# Side-chain changes in an antibody against glutaredoxin-related protein 5

The starting design is an antibody Fv, with heavy (HC) and light (LC) variable domains, set against a mostly helical surface of an arthropod mitochondrial glutaredoxin-related protein 5. All structures and effects on binding described here are computed predictions, not measurements.

Target: MALKSGLSMAYKSLMRPSVVSQTRLYCRPLSAVATDEMKSKIDKLVANKKVVIFMKGDPQQPRCGFSNAVVQVLRMHGVDYDAHDVLSSEELRKGIKEYTSWPTIPQVFMNGEFVGGCDILLEKHQNGELIDELQKIGIKSALLESELSKDSTDK

Starting design: VH: EVQLVQSGAEVKKPGESLKISCKGSGYDFLSYQVAWVRQMPGKGLEWMGMITPLFNFIRYSPSFQGQVTISADKSITTAYLQWSSLKASDTAMYYCARVNGRLRRGFDYWGQGTLVTVSS VL: DIVMTQTPLSSPVTLGQPASISCRSSQSLVSSGGHIILSWLQQRPGQPPRLLIYKASNRFSGVPDRFSGSGAGTDFTLKISRVEAEDVGVYYCMQALQTPHTFGGGTKVEIK

A model of the two together, with the target as the first chain:
């Protein structure tokens, strides 16, 4: 399959020219099989807490700026979350990208559902949607309370 | 008291560089974004982009992508807008504003503006 | 991009009379949390803009109660119940639901 953006070619690697009976695709049966155990593991990880992230490093020592940004946003909102360091396991790093079909780290889950990576979380943070989405899953953002106490005329 | 204080008016020639500033005070600078807004003479308001200083995360309007650079210095609670090579069409008033998306206020506090005049 | 369209372009008004300004967005301004992400700004002659109304109908701190906002979805109105001399200026609606953030073209309120 032709992946047209610059991604088509960086990580893909699979095919043989066998003509008649092989129109298959660059499906990854081996990938799927090799990651079945990983998929089950990730299912459990993302279900364990209302907010779960996969990042480079850990919240005390993030190993990239994007992972650091996600950690800082969640800290600002006072969110209790689980974090999983993909640098500790290449199998996990590859597995989570396949699980979400999302090519980058960090990755953020809310109530077991993939929300997005760093860019998406920051956008939601900036425009106030993150407060709303946290509230939908039963988390009251610390930033909402702080802003209300600063504005005496807000009703 | 929330204040955004911008650097003074500038008179420049085409091709010169320029960096104007916006210093925030009276609030936690790292808790908000700073937007830059252009107003050409006699015209309306145009959003140029914004920065989240805590993360150095920057979004540009497509119309301004590649035309200007937005940055911030957290240690002095200051945001910047800069051009590497000014054009006469950059003559405008430039405002900074604090973005309060979390309370849905949009741009709740504004700087006084910096008039940039670019002429030969 | 969300296009914001304001009418009228100019609103000459007799002192003490009402003014009404309309803003239409090219798509809904309702966030996932049910909030309307629409603000009204006032720019007096020679001054920076200032926030008047946020979330379509909430007055910002220090804004007189003669200013009111209403609307839902894509159609919004700013009303000044009794125009005073200090209300002369240009009024903008803006959306901050998504980037790029966008402004209406402005409505000039002036005294007849």
């Amino acid at each position: 399959m032709a992946l047209k953006s610059g991604l088509s070619m960086a990580y893909k690697s699979l095919m043989r020219p066998s003509v008649v009976s092989q129109t298959r695709l660059y499906c990854r049966p081996l990938s799927a099989v090799a990651t079945d155990e990983m998929k089950s593991k990730i299912d459990k990880l993302v279900a364990n807490k209302k907010v779960v992230i996969f990042m480079k490093g850990d919240p005390q020592q993030p190993r990239c700026g994007f992972s650091n940004a996600v950690v800082q946003v969640l800290r600002m909102h006072g969110v209790d979350y689980d974090a999983h360091d993909v640098l500790s396991s290449e199998e996990l790093r590859k597995g989570i990208k396949e699980y979400t079909s999302w090519p980058t780290i960090p990755q953020v889950f809310m109530n077991g559902e993939f929300v997005g990576g760093c860019d998406i979380l920051l956008e939601k943070h900036q425009n106030g949607e993150l407060i709303d989405e946290l509230q939908k899953i039963g988390i009251k953002s610390a930033l909402l309370e702080s802003e209300l106490s600063k504005d005496s005329t807000d009703k | 008291e929330v204040q955004l204080v911008q650097s003074g008016a500038e008179v420049k020639k085409p091709g010169e560089s320029l960096k104007i500033s916006c210093k925030g005070s009276g609030y936690d600078f790292l808790s908000y974004q700073v937007a830059w807004v252009r107003q050409m003479p006699g015209k309306g308001l145009e959003w140029m982009g914004m920065i989240t200083p805590l993360f150095n995360f920057i979004r540009y309007s497509p119309s301004f992508q590649g035309q200007v650079t937005i940055s911030a210095d957290k240690s002095i609670t200051t945001a910047y807008l800069q051009w590497s090579s000014l054009k006469a069409s950059d003559t405008a008033m430039y405002y900074c504003a604090r973005v309060n998306g979390r309370l849905r206020r949009g741009f709740d506090y504004w700087g006084q503006g910096t008039l940039v005049t670019v002429s030969s | 991009d969300i296009v914001m369209t304001q009418t009228p372009l100019s609103s000459p008004v007799t002192l003490g009379q009402p003014a009404s300004i309309s803003c239409r967005s090219s798509q809904s301004l309702v966030s996932s949390g049910g909030h309307i992400i629409l603000s009204w700004l006032q720019q007096r002659p020679g001054q920076p803009p200032r926030l008047l109304i946020y979330k379509a109908s909430n007055r910002f701190s220090g804004v007189p109660d003669r200013f009111s906002g209403s609307g839902a979805g894509t159609d919004f109105t700013l009303k000044i119940s009794r125009v005073e001399a200090e209300d002369v200026g240009v009024y903008y609606c803006m959306q901050a639901l998504q980037t790029p953030h966008t402004f209406g073209g402005g409505t000039k309120v002036e005294i007849k």

Numbering is sequential along each chain, and residues marked HC or LC belong to the antibody.

In CDR-H2, HC Phe55 rests on target Ala69, Gln72, Val73 and Leu122, while its neighbours reach target Glu123 and Gln126. CDR-H3 presents arginines to the target's acidic side chains, and CDR-L1 lies beside target Asp132 and Lys136. Each step makes one change to the reference, meaning the best design so far.

## Step 1: HC position 57

HC Phe57 lies against target Leu122 and Gln126. Is asparagine in its place an improvement on the reference?

Prediction: No, it is a setback. The variant cannot be placed on the target with confidence. A small polar amide probably cannot replace the ring's broad packing surface.

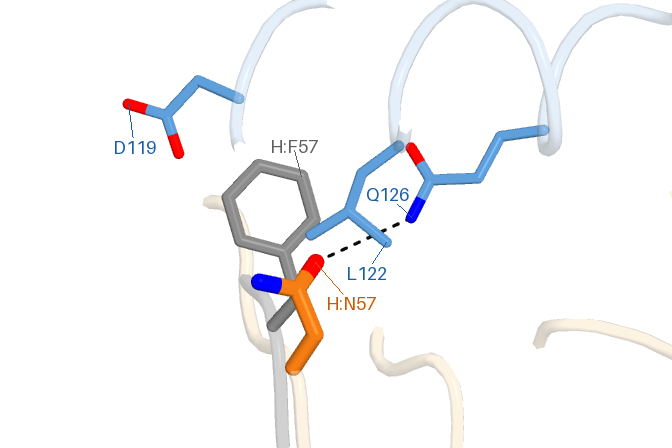
Asparagine (orange) in place of HC Phe57 (gray), with target Asp119, Leu122 and Gln126 in blue. Throughout, dashed lines are the polar contacts of just the one model drawn; some don't hold up in repeat predictions, and the text doesn't count them.

## Step 2: HC position 105

HC Arg105 forms salt bridges with target Asp151 and Asp154. Does histidine in its place favour binding or disfavour it?

Prediction: It strongly disfavours binding. No reliable pose emerges. Histidine is shorter and mostly uncharged, so it likely lacks the reach and charge these aspartates call for.

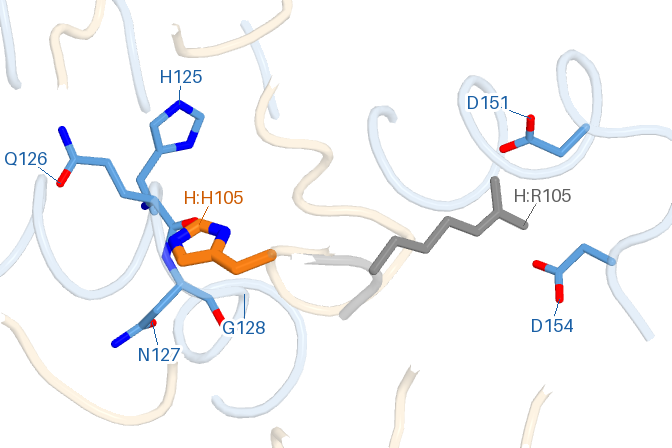
Histidine in place of HC Arg105, overlaid on the reference pose, with target residues including Asp151 and Asp154.

## Step 3: LC position 54

LC Tyr54, a framework residue, has no consistent contact with the target. Where does phenylalanine in its place leave the design?

Prediction: About level with the reference, so tyrosine stays. Phenylalanine makes no lasting contact either, suggesting that the hydroxyl matters little.

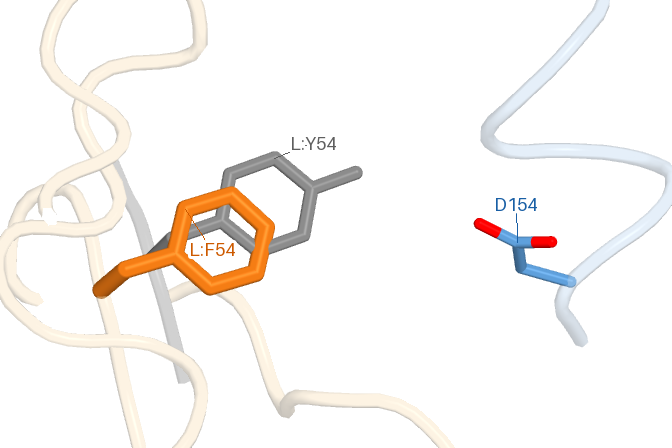
Phenylalanine in place of LC Tyr54, with target Asp154.

## Step 4: HC position 104

HC Arg104 rests on target Gly128, hydrogen-bonds to its backbone and forms a salt bridge with target Asp132. Is leucine in its place an improvement?

Prediction: No, it is a large setback. The modelled pose is uncertain. Leucine's side chain has neither charge nor hydrogen-bond donors, which probably makes it a poor partner for this polar patch.

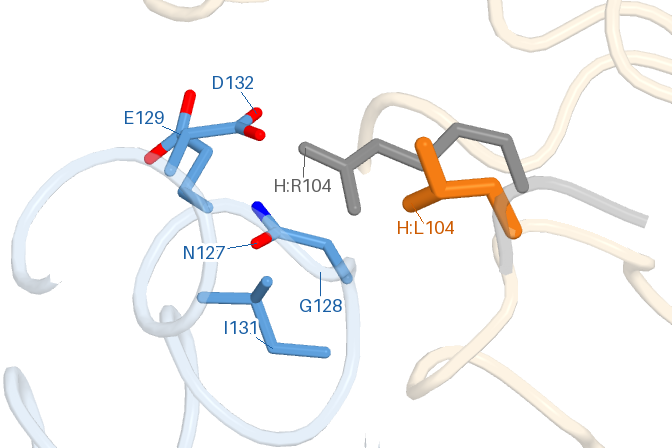
Leucine in place of HC Arg104, with target Asn127, Gly128, Glu129, Ile131 and Asp132.

## Step 5: LC position 35

LC His35 hydrogen-bonds to target Asp132. Does tryptophan in its place help binding or hinder it?

Prediction: Neither, it seems, and histidine stays. Tryptophan also bonds to target Asp132, although HC Arg104 loses its packing against target Gly128. The indole NH can apparently stand in for histidine's donor, with no net gain from the larger ring.

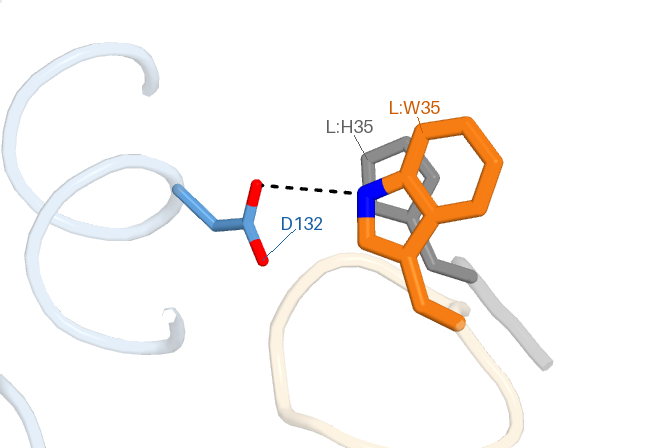
Tryptophan in place of LC His35, with target Asp132.

## Step 6: HC position 57

Where does the design stand with aspartate in place of HC Phe57, the ring that covers target Leu122 and Gln126?

Prediction: Behind the reference. Its placement is too doubtful to assign contacts. Asparagine and aspartate both fall short, which points to the missing ring more than the added charge.

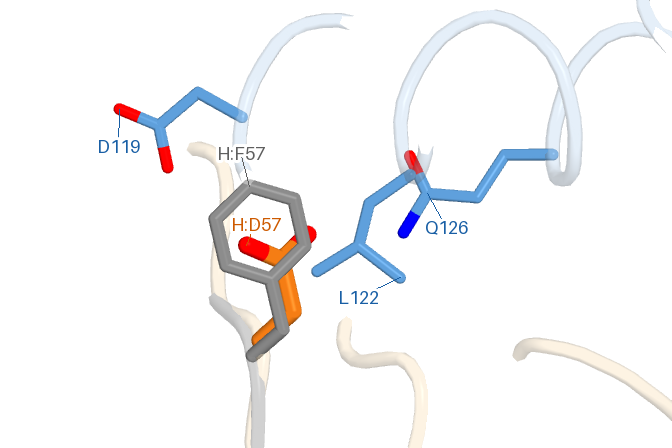
Aspartate in place of HC Phe57, overlaid on the reference pose, with target Asp119, Leu122 and Gln126.

## Step 7: LC position 33

The backbone of LC Gly33 hydrogen-bonds to target Asp132. Does aspartate in place of this glycine improve on the reference?

Prediction: No, it does worse. No dependable arrangement is found. The new carboxylate may repel target Asp132, or the loop may need glycine's flexibility.

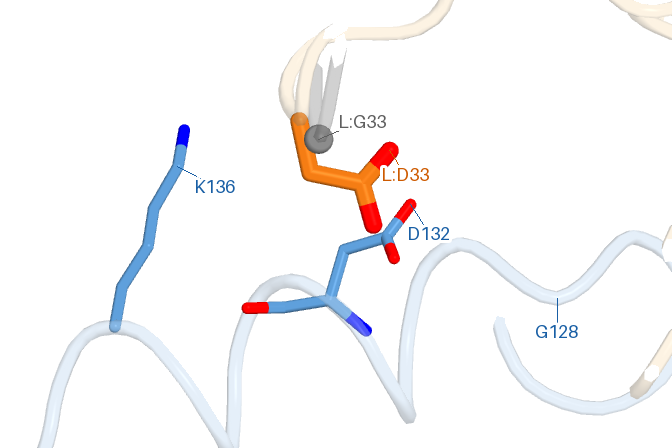
Aspartate in place of LC Gly33, overlaid on the reference pose, with target Gly128, Asp132 and Lys136.

## Step 8: HC position 101

HC Gly101 only grazes target Gln126, Asn127 and Gly128. Does histidine in its place favour binding or disfavour it?

Prediction: It disfavours binding. How the variant sits is unclear. There may be too little room for a ring so near the target.

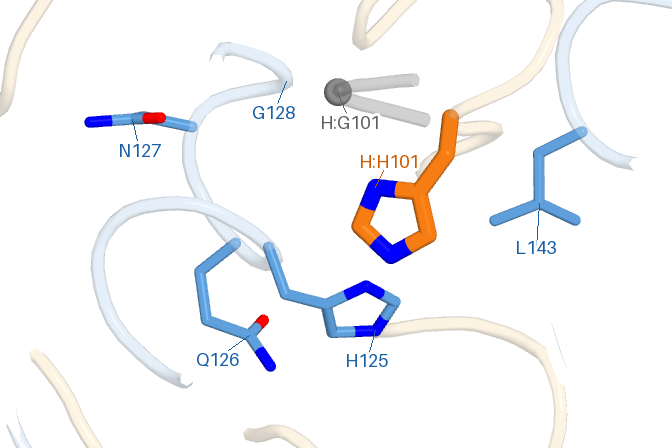
Histidine in place of HC Gly101, with target His125, Gln126, Asn127, Gly128 and Leu143.

## Step 9: HC position 101

Glutamine is polar and flexible. Where does the design stand with glutamine in place of HC Gly101, which skims target Gln126 through Gly128?

Prediction: Far behind the reference. Again the pose is unresolved. Being able to bend does not appear to make a side chain acceptable here.

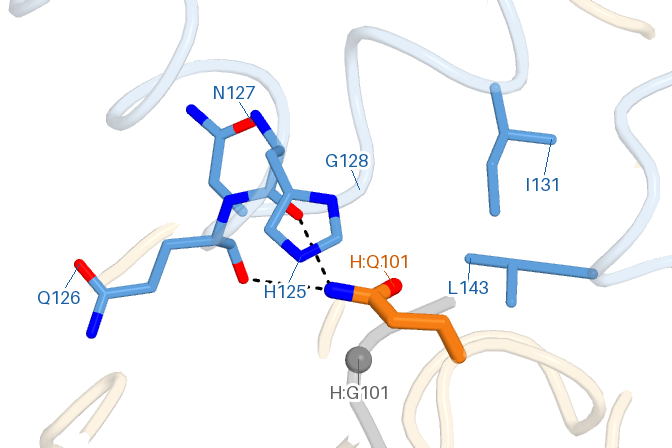
Glutamine in place of HC Gly101, with target His125 through Gly128, Ile131 and Leu143.

## Step 10: HC position 101

Serine adds just a hydroxymethyl group. Is serine in place of HC Gly101, beside the same stretch of target, an improvement?

Prediction: No, it is much worse. It yields no trustworthy pose. Since serine fares worse than histidine, bulk alone does not explain the pattern. The loop may rely on a backbone shape that glycine adopts most easily.

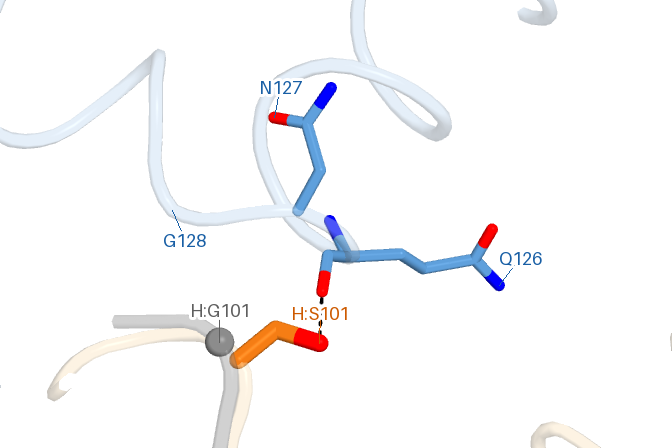
Serine in place of HC Gly101, with target Gln126, Asn127 and Gly128.

## Step 11: HC position 102

HC Arg102 leans on target His125 and Leu143 and forms a salt bridge with target Glu147. Does isoleucine in its place help binding or hinder it?

Prediction: It helps greatly, and this variant becomes the reference. Isoleucine nestles against target Leu143, Leu144 and Glu147. This leucine-lined part of the helix seems to suit a compact hydrophobic side chain well enough to outweigh the lost salt bridge.

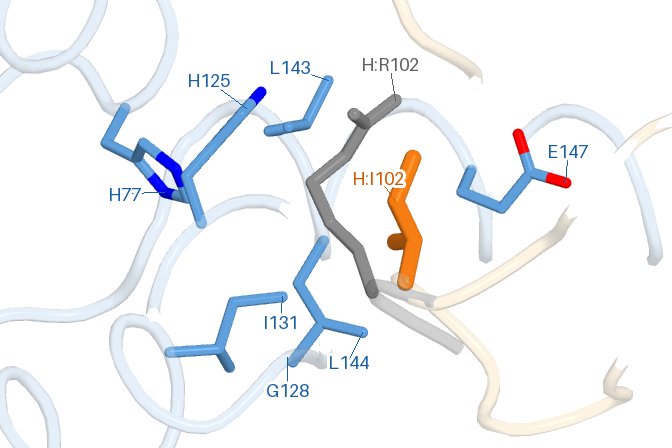
Isoleucine in place of HC Arg102, with target residues including His125, Leu143, Leu144 and Glu147.

## Step 12: HC position 52

HC Thr52 hydrogen-bonds to target Gln126. Where does asparagine in its place leave the design?

Prediction: Ahead of the reference, and the change is carried forward. Asparagine keeps the bond and also packs against target Gln126. Elsewhere, HC Arg104 gains a hydrogen bond to the backbone of target Asn127 and a salt bridge with target Glu129. Part of the benefit may therefore come from better seating of CDR-H3.

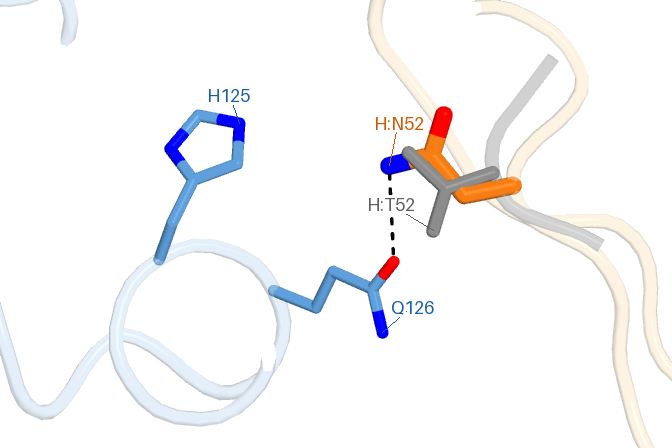
Asparagine in place of HC Thr52, with target His125 and Gln126.

## Step 13: LC position 35

In the current reference, LC His35 only brushes target Asp132. Is lysine in its place an improvement?

Prediction: No, it is roughly equal, and histidine stays. Lysine forms a salt bridge with target Asp132, so the contacts alone do not explain the tie. The cost of desolvating and ordering lysine may cancel the gain.

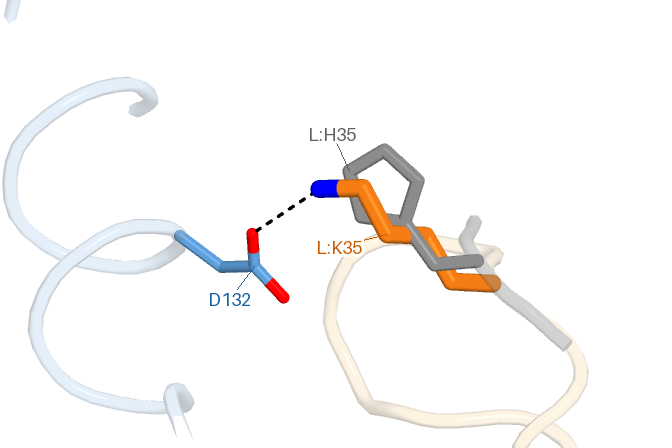
Lysine in place of LC His35, with target Asp132.

## Step 14: LC position 99

LC Thr99, in CDR-L3, hydrogen-bonds to target Glu123 in the reference. Does leucine in its place favour binding or disfavour it?

Prediction: It favours binding, and the change joins the reference. Leucine trades the hydrogen bond for packing against target Glu123. That carboxylate already pairs with HC Arg59, so covering the glutamate's carbons may be worth more than another polar contact.

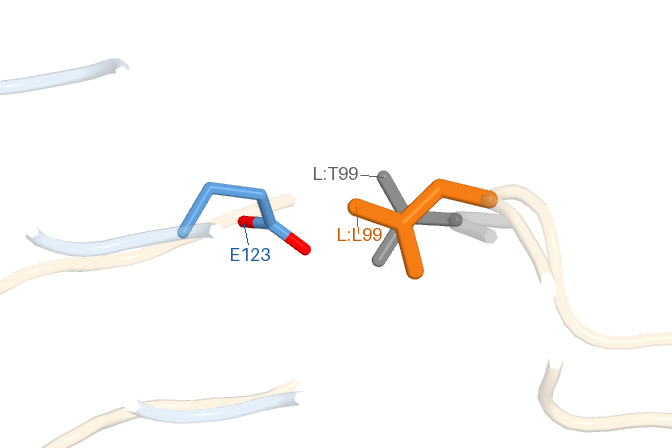
Leucine in place of LC Thr99, with target Glu123.

## Step 15: HC position 59

HC Arg59 forms a salt bridge with target Glu123. Where does the design stand with tryptophan in its place?

Prediction: Far behind the reference, so arginine stays. Tryptophan lies against target Leu7, Leu122 and Gln126, and the pose shifts. LC Ser31 and Ser32 gain contacts with target Glu129, and LC His35 bonds to target Asp132. However, HC Phe57 loses its packing against target Asp119 and Gln126, as does HC Ile102 against target Ile131. The lost salt bridge and disturbed packing probably outweigh the new contacts.

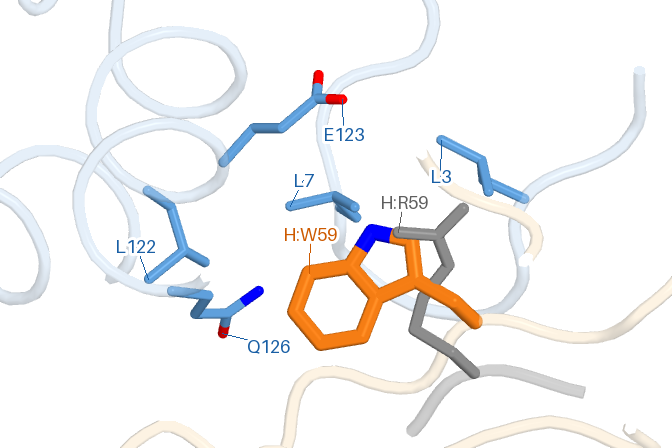
Tryptophan in place of HC Arg59, with target Leu3, Leu7, Leu122, Glu123 and Gln126.

## Step 16: HC position 102

HC Ile102 now sits against target Ile131, Leu143, Leu144 and Glu147. Is its isomer leucine an improvement in that place?

Prediction: No, it is a setback, and isoleucine stays. Leucine keeps the other contacts but loses target Leu144, while LC Ser31 and Gly33 lose their hydrogen bonds to target Asp132. Where the side chain branches seems to matter, both for local fit and for how the light chain sits.

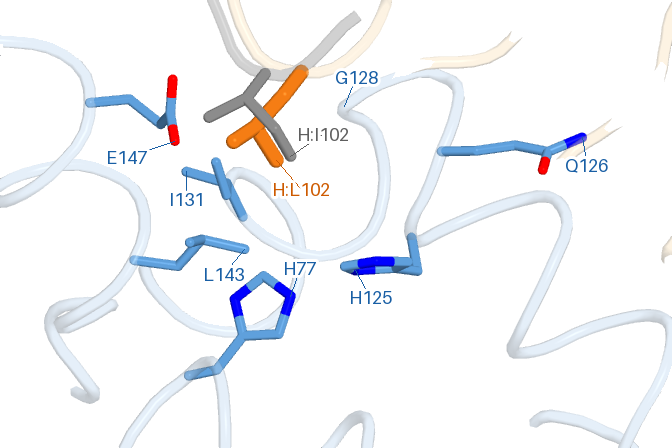
Leucine in place of HC Ile102, with target residues including Ile131, Leu143 and Glu147.

## The resulting design

The best design overall has isoleucine in place of HC Arg102, asparagine in place of HC Thr52 and leucine in place of LC Thr99. It is predicted to be far better than the start, and its interface is modelled with confidence.

Final design: VH: EVQLVQSGAEVKKPGESLKISCKGSGYDFLSYQVAWVRQMPGKGLEWMGMINPLFNFIRYSPSFQGQVTISADKSITTAYLQWSSLKASDTAMYYCARVNGILRRGFDYWGQGTLVTVSS VL: DIVMTQTPLSSPVTLGQPASISCRSSQSLVSSGGHIILSWLQQRPGQPPRLLIYKASNRFSGVPDRFSGSGAGTDFTLKISRVEAEDVGVYYCMQALQLPHTFGGGTKVEIK

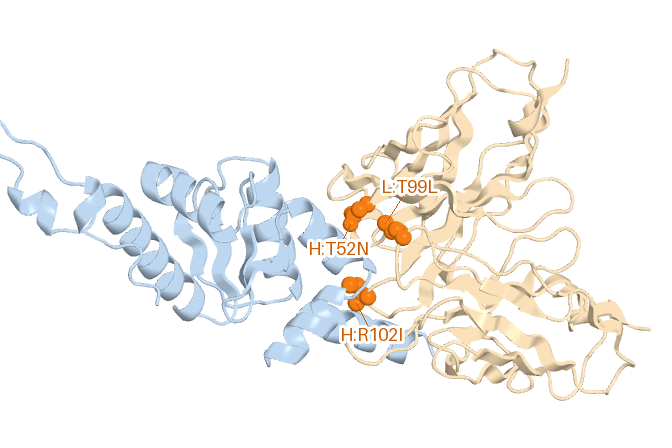
The whole final complex, with the target pale blue, the antibody pale orange and the changed side chains as orange spheres.

## What this target wants from a binder

The predictions favour well-fitted hydrophobic side chains against the target's helices. Isoleucine at HC 102 suits the patch around target Ile131, Leu143 and Leu144 better than arginine or leucine does. Phenylalanine at HC 57 covers target Leu122 alongside HC Phe55, which is untested, and leucine is preferred to threonine at LC 99.

They also favour arginine at HC 59, 104 and 105, which in the final model face target Glu123, the Glu129 and Asp132 pair, and Asp151 respectively. Asparagine at HC 52 suits target Gln126, and glycine does best among the residues tried at HC 101 and LC 33. LC 35 and LC 54 tolerate the changes tried without gaining from them.

The predictions argue against replacing those arginines with uncharged side chains, putting small polar residues at HC 57, adding a side chain at HC 101 or placing an acid at LC 33.